The target is a DUF7668 domain-containing protein from the unclassified Microgenomates group.

Target sequence, possibly a single domain of the protein: MLIALDQTVAEKIESAIRSIENELVNENYEKVVALTKDSRLTAKDVETALKNYSGKVTVAPGRVFDILEAIEISNFNPKAWAIDYDLWIDGKRSDLTLSLTVSFVGDETISSINNLHIL

Starting minibinder: DDDDLRLLNRAMFIIEDILQLAAKNPEEAKKIAFKILKDDPDAKEEVNEAFKAVEDVDDSGNKRKRRSAYKALRFVLFILLGSKLYNQLRKQ

Computed backbone of the complex, before any changes:
């Protein structure tokens, strides 16, 4: 269930997710990791997770962000959000989930990959 | 501020590892979560209820209900453990 988000926060989170998703669609796994900071998954880990799942990552419809599962973690500095984003595979929502932490540092939106796994 | 981001990410990684452990050994995962919660009986009760919900659905064999229960457990753990774990890591 999506918790109500400030509109600016939601737009920044959507933009961060879309940037990663687009590189996954293009199979640019090194760029996926390069878009993040301090991710514990390597480009090879991301590639392996996707190849083990089968099918091709496709762009999710925009309406998925209306119900995005995002968890604000209070008392963090910088403020941070835990995100569960289900990838779309061959045009269909999958159970292969990209788990991200999104943080706001100054004007920057910083993403870190926690996991890419069947949830 | 770089140090704060690193501690934040470390806390998130620990919670994710607890969740991965919950799929294989829910009793050990709950034990670790309870240590982080220390003397917070209301939070421990919520965590316990979330773990029981996963166990009850596992017995039914319904994959969609199991996934939903695991997502609810994720929500509970991030909400209840997040700031406590971050603060504990800062203290060391």
């Amino acid at each position: 269930m999506l918790i109500a988000l400030d509109q600016t926060v939601a737009e920044k989170i959507e933009s961060a997710i879309r940037s990663i998703e687009n590189e996954l669609v293009n199979e640019n796994y090194e760029k996926v990791v390069a878009l993040t900071k301090d991710s514990r998954l390597t480009a090879k880990d991301v590639e392996t997770a996707l190849k083990n799942y089968s099918g091709k990552v496709t762009v999710a419809p925009g309406r998925v962000f209306d119900i995005l599962e995002a968890i604000e973690i209070s008392n963090f500095n910088p403020k941070a959000w835990a995100i569960d984003y289900d990838l779309w595979i061959d045009g269909k929502r999958s159970d292969l989930t990209l788990s991200l932490t999104v943080s706001f540092v100054g004007d920057e939106t910083i993403s870190s990959i926690n996991n890419l796994h069947i949830l | 501020d770089d140090d704060d981001l690193r501690l934040l990410n470390r806390a998130m990684f620990i919670i994710e590892d607890i969740l991965q452990l919950a799929a294989k050994n829910p009793e050990e995962a709950k034990k670790i979560a309870f240590k982080i919660l220390k003397d917070d009986p209301d939070a421990k009760e919520e965590v316990n209820e979330a773990f029981k919900a996963v166990e009850d659905v596992d017995d039914s064999g319904n994959k969609r209900k199991r996934r939903s229960a695991y997502k609810a457990l994720r929500f509970v753990l991030f909400i209840l453990l997040g700031s406590k774990l971050y603060n504990q890591l800062r203290k060391q």

All structures and binding effects described here are computed by a model rather than measured.

The first candidate carries F13G+R74G+Y86I, and per the model it probably lowers affinity for the target. In the starting design, binder F13 on helix 1 rests against target R40 and N114. On helix 4, binder R74 forms a salt bridge with target D84, while Y86 lies against target F76 and hydrogen bonds to the backbone of N77. After the edits, G13 offers only a backbone hydrogen bond to R40, G74 has no bridge, and I86 keeps just the F76 contact. Any of these losses could matter, and the starting design remains the incumbent.

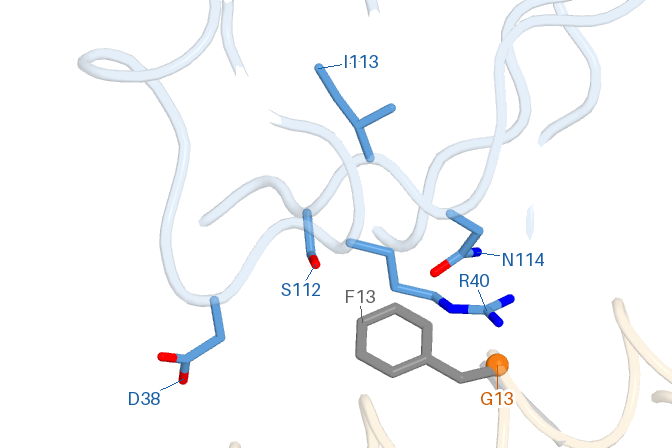
F13G near target D38, R40 and N114, with the old side chain in gray, the new one in orange and target residues in blue. Each close-up shows one of several predicted models, with close polar atoms joined by dashes; the text follows the consensus of the predictions, so the two can differ.

For the Y86V variant, the predicted affinity declines. Valine is short and has no hydroxyl group, and it keeps neither the contact with target F76 nor the hydrogen bond to N77. This target loop appears to suit a longer side chain, or one with a polar tip.

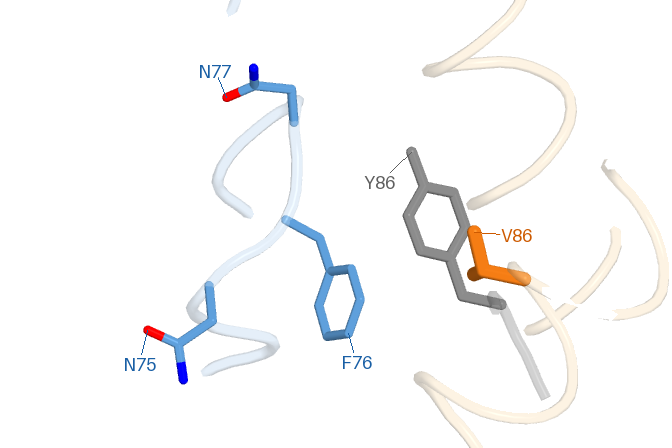
Y86V beside target N75, F76 and N77.

The computed affinity of the Y86M variant, set against the incumbent, comes out behind. Methionine does reach target F76, but the bond to N77 is absent, and binder F78 and I79 lose their hold on target I71. Hydrophobic contact alone thus seems insufficient at position 86, where tyrosine supplies both a ring and a hydrogen bond. Y86 stays.

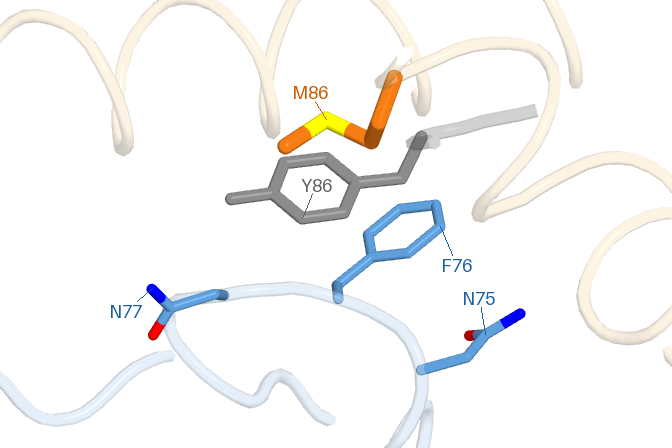
Y86M with target N75, F76 and N77.

With K71N, the binder may well bind the target less avidly, according to the model. Binder K71 on helix 4 forms a salt bridge with target E69, although it also lies near the like charge of target R93. The shorter, neutral asparagine gives up the bridge and only grazes target D84 and L119. The attraction to E69 apparently outweighs any repulsion from R93, and the lysine is retained.

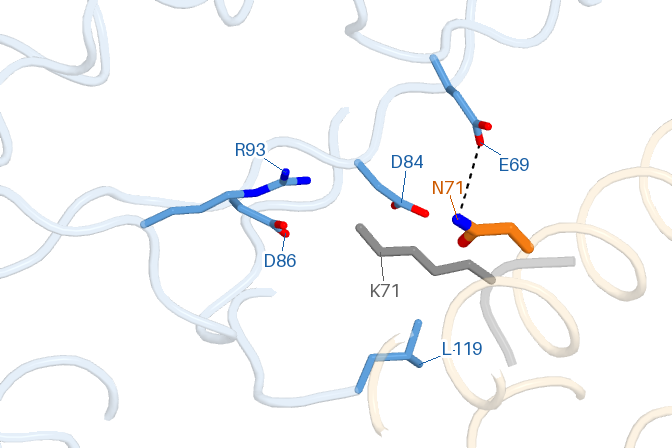
K71N among target E69, D84, D86, R93 and L119.

In the event of Q20K, predicted affinity will probably stay put. Binder Q20 on helix 1 only brushes target N115 and H117, and lysine finds no lasting partner. Little is given up at this position and nothing is gained, so the incumbent stands.

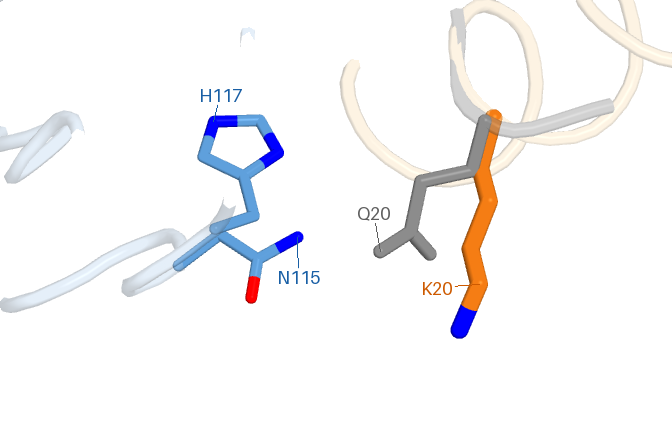
Q20K near target N115 and H117.

Per the model, F13D probably weakens binding. Aspartate still touches target R40 but forms no salt bridge with it, and the contact that phenylalanine makes with target N114 disappears. An opposite charge is not automatically an arginine's best partner. A broad ring can lie along its side chain and exclude water, which may be why F13 is preferred here.

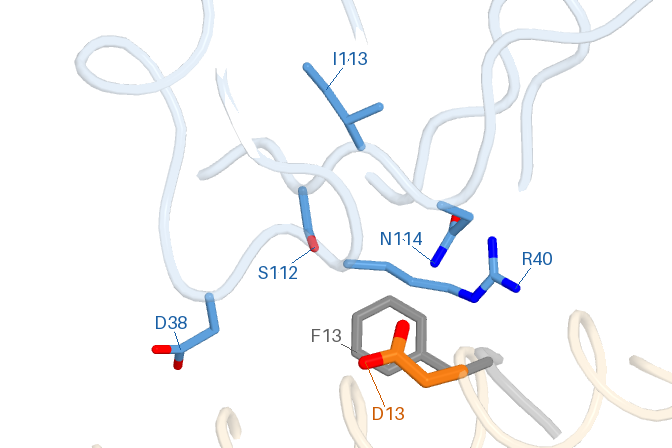
F13D facing target D38, R40 and N114.

For the F78K variant, the modelled affinity improves. Binder F78 on helix 4 sits against target I71, I73 and A82, whereas lysine makes only glancing contact with target A82, D84 and N114. Elsewhere, binder F75 gains contact with target E69, and the backbone of F13 bonds to target R40. Giving up hydrophobic packing is not an obvious route to improvement, though a positive charge near D84 or a slight reseating of the helices might compensate. F78K becomes the incumbent.

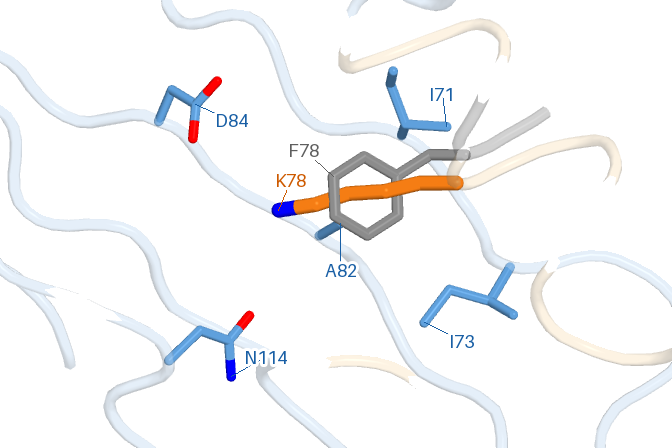
F78K over target I71, I73, A82, D84 and N114.

The predicted affinity of the E16G+R67M+Y70K variant, set against the new incumbent, comes out far behind. Binder R67 on helix 4 forms a salt bridge with target D86, hydrogen bonds to T97 and lies against D95 and L119; uncharged methionine keeps none of this. Binder Y70 also rests on target L119, which K70 scarcely reaches. On helix 1, glycine removes the contact between binder E16 and target N114, along with an unfavorable approach to D84. The R67 network is the most conspicuous loss, but the three edits cannot be separated, and none is kept.

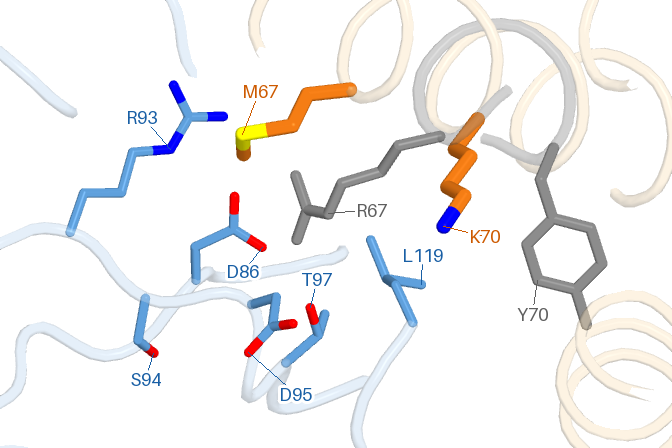
R67M and Y70K near target D86, D95, T97 and L119.

With L77A, the binder may well bind more avidly in the model. Neither leucine nor alanine at this helix 4 position makes sustained contact with the target, so any effect is presumably indirect. Binder L8 regains contact with target A80, and binder F75 picks up target A70. Alanine favors helices and takes up little room, and it may let the binder settle differently, but the contacts do not establish a cause. L77A joins F78K in the incumbent.

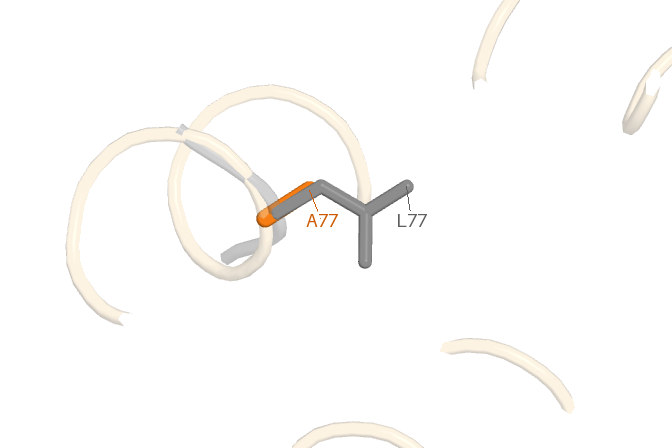
L77A, with no target residue close enough to be drawn.

In the event of M12L, computed affinity will probably remain where it is. Binder M12 on helix 1 covers target I73, F76 and T101. Leucine keeps I73 and T101 but loses F76, while binder E16 gains a hydrogen bond to target N115. This largely nonpolar patch seems to accept either hydrophobic side chain, and methionine stays.

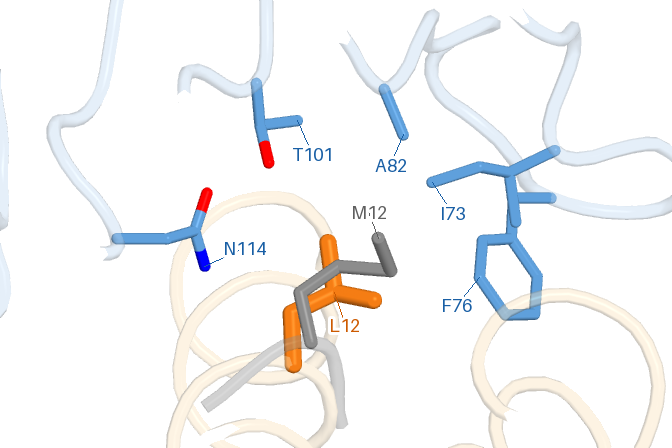
M12L against target I73, F76 and T101.

Per the model, F13W probably leaves affinity much as it is. Binder F13 now touches target S39, R40 and N114. Tryptophan keeps the packing and the backbone hydrogen bond to R40 but lets go of the other two, while binder N9 gains hydrogen bonds to target D38 and S112. Taken with F13D, this suggests that the site favors an aromatic ring, with no advantage in a larger one. The incumbent is unchanged.

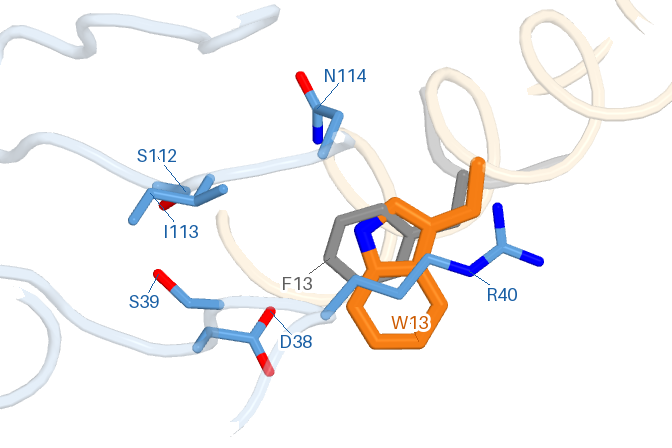
F13W beside target D38, S39, R40 and N114.

For the Q20Y variant, the predicted affinity holds steady. Glutamine is at the limit of contact with target N115, and tyrosine makes no stable contact at all. Like lysine before it, the ring finds no partner here, and it is not adopted.

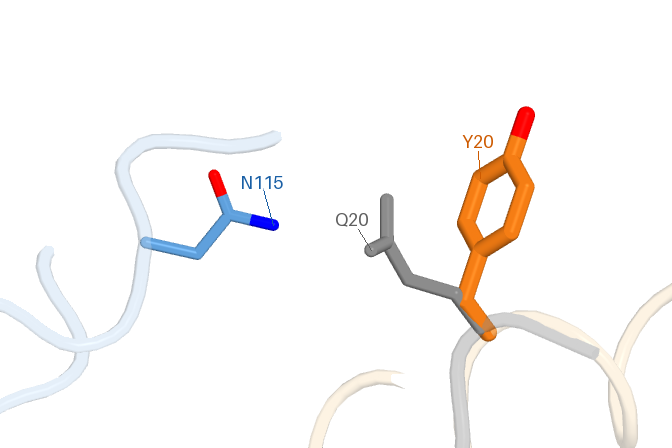
Q20Y near target N115.

The modelled affinity of the R6I variant, compared with the incumbent, comes out even. Binder R6 on helix 1 only skims target D38, without a salt bridge, and isoleucine skims it too. The charge at this position evidently contributes little, and R6 remains.

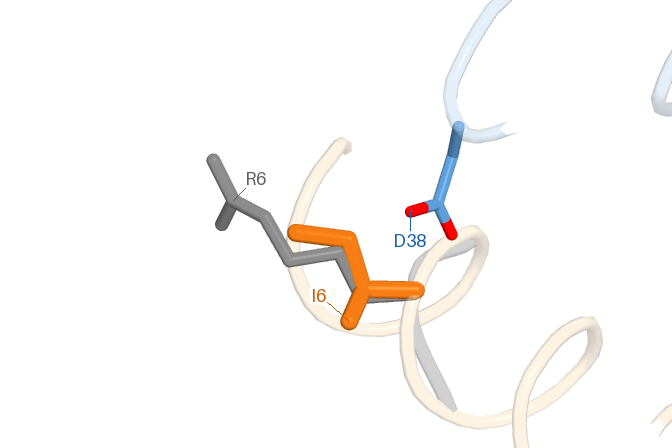
R6I near target D38.

With L5K, the binder may well bind far less avidly, the model predicts. Binder L5 on helix 1 nestles against target P78 and I110. Lysine still reaches I110 and touches F76, but it loses P78 and brings a positive charge close to target K37. Farther along the helix, binder L8, M12 and F13 lose contact with target A80, T101 and S39, respectively. A charge on a nonpolar patch, beside a like charge, plausibly unsettles the whole helix. Leucine stays.

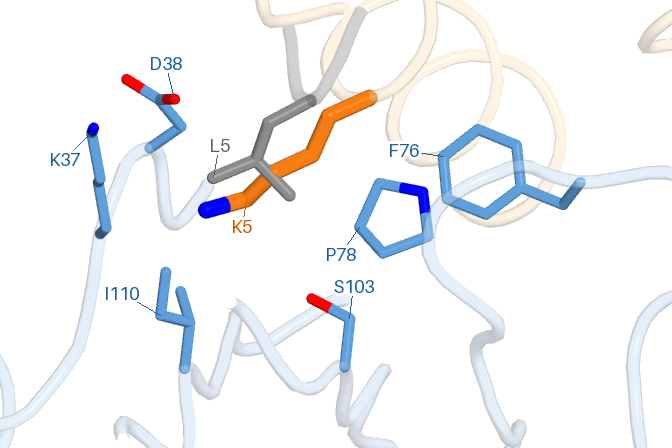
L5K among target K37, F76, P78 and I110.

In the event of Q20E+Y70R+S83I, predicted affinity will probably increase. Where binder Q20 hardly meets the target, E20 forms a salt bridge with target R40 and a hydrogen bond to N115. Neighboring binder E16 also gains contact with R40 and a bond to N115. On helix 4, I83 presses against target F76, which serine only approaches, while R70 loosens the contact that tyrosine makes with target L119. Both the acid beside R40 and the hydrophobic group beside F76 make chemical sense, but no edit can be credited alone. All three enter the incumbent.

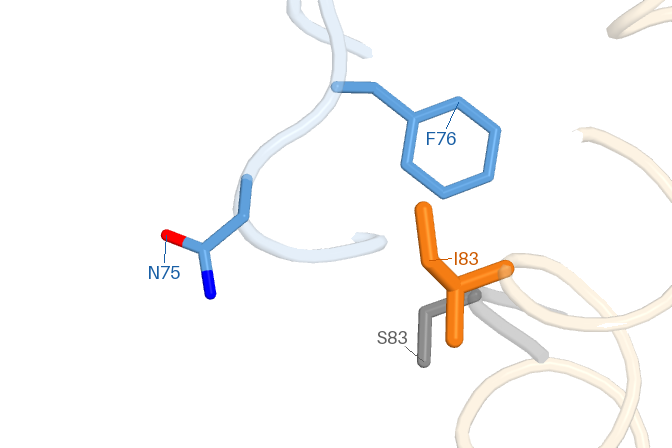
S83I beside target N75 and F76.

Per the model, R6V probably does not alter affinity. Valine, like arginine and isoleucine, stays at the fringe of target D38, and the other contacts are unchanged. Position 6 again appears tolerant, and the edit is not carried forward.

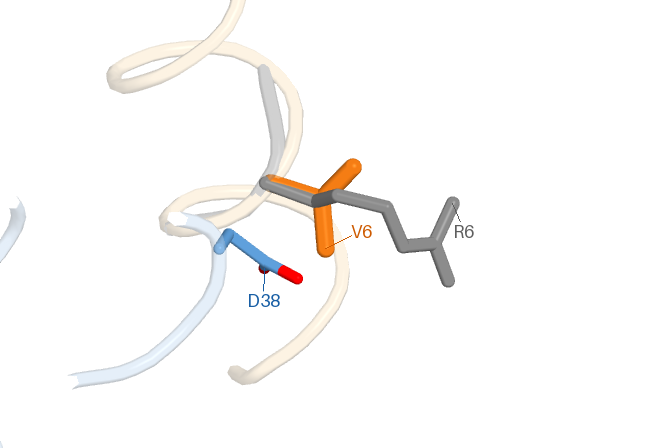
R6V near target D38.

For the E16K variant, the computed affinity declines sharply. In the incumbent, binder E16 lies against target R40, N114 and N115 and hydrogen bonds to N115. With lysine, the model cannot place the binder with confidence, so there are no new contacts to interpret. Reversing the charge beside R40 is a reasonable suspect, and the steep fall of the candidate containing E16G is also compatible with an important role for this glutamate. E16 is retained.

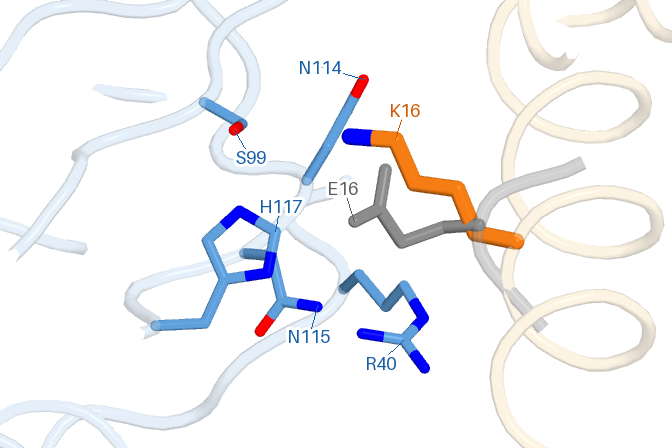
E16K, with the variant laid onto the earlier design's pose, near target R40, S99, N114, N115 and H117.

The best design overall carries Q20E+Y70R+L77A+F78K+S83I. It is predicted to bind far better than the starting design, and its interface is modelled with confidence.

Final sequence: DDDDLRLLNRAMFIIEDILELAAKNPEEAKKIAFKILKDDPDAKEEVNEAFKAVEDVDDSGNKRKRRSARKALRFVAKILLGIKLYNQLRKQ

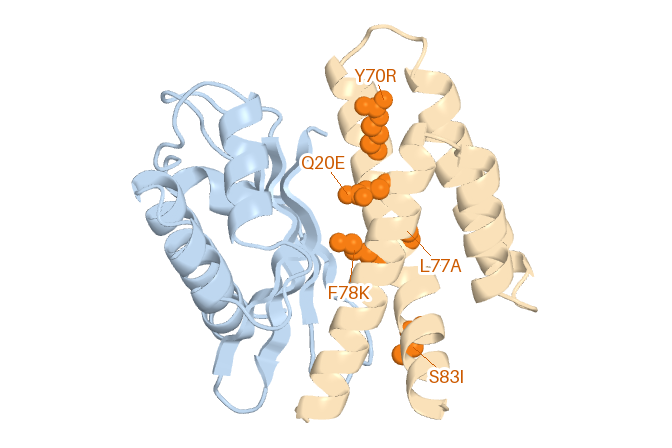
The whole final complex, with the target in pale blue, the binder in pale orange and the side chains that differ from the start as orange spheres.

The predictions favor a binder that lays helices 1 and 4 across the target's strands and adjoining loops, matching each patch with its own chemistry. On helix 1, they favor leucine at position 5 for target P78 and I110, methionine or leucine at 12 for target I73 and T101, and an aromatic ring at 13 for target R40. Binder E16, D17 and E20 surround R40 with acidic groups, and both glutamates bond to target N115. Of these acids, only E16 is replaced on its own.

On helix 4, the favored design presents long, basic side chains to an acidic surface: binder K63 meets target D95, R67 meets D86, K71 meets E69 and D86, and R74 meets D84. Among these, only K71 has support from a single edit. Lysine is preferred to phenylalanine at 78, where it ultimately hydrogen bonds to target N114, and alanine to leucine at 77, away from the interface. Binder F75 and I79, neither of them varied, cover target I71, while I83 and Y86 rest on target F76, with the tyrosine also bonding to the backbone of N77.

The predictions argue against lysine at binder positions 5 or 16, aspartate at 13, asparagine at 71, and an aliphatic side chain in place of Y86. Position 6 accepts both substitutions tried, and lysine or tyrosine at 20 brings no gain.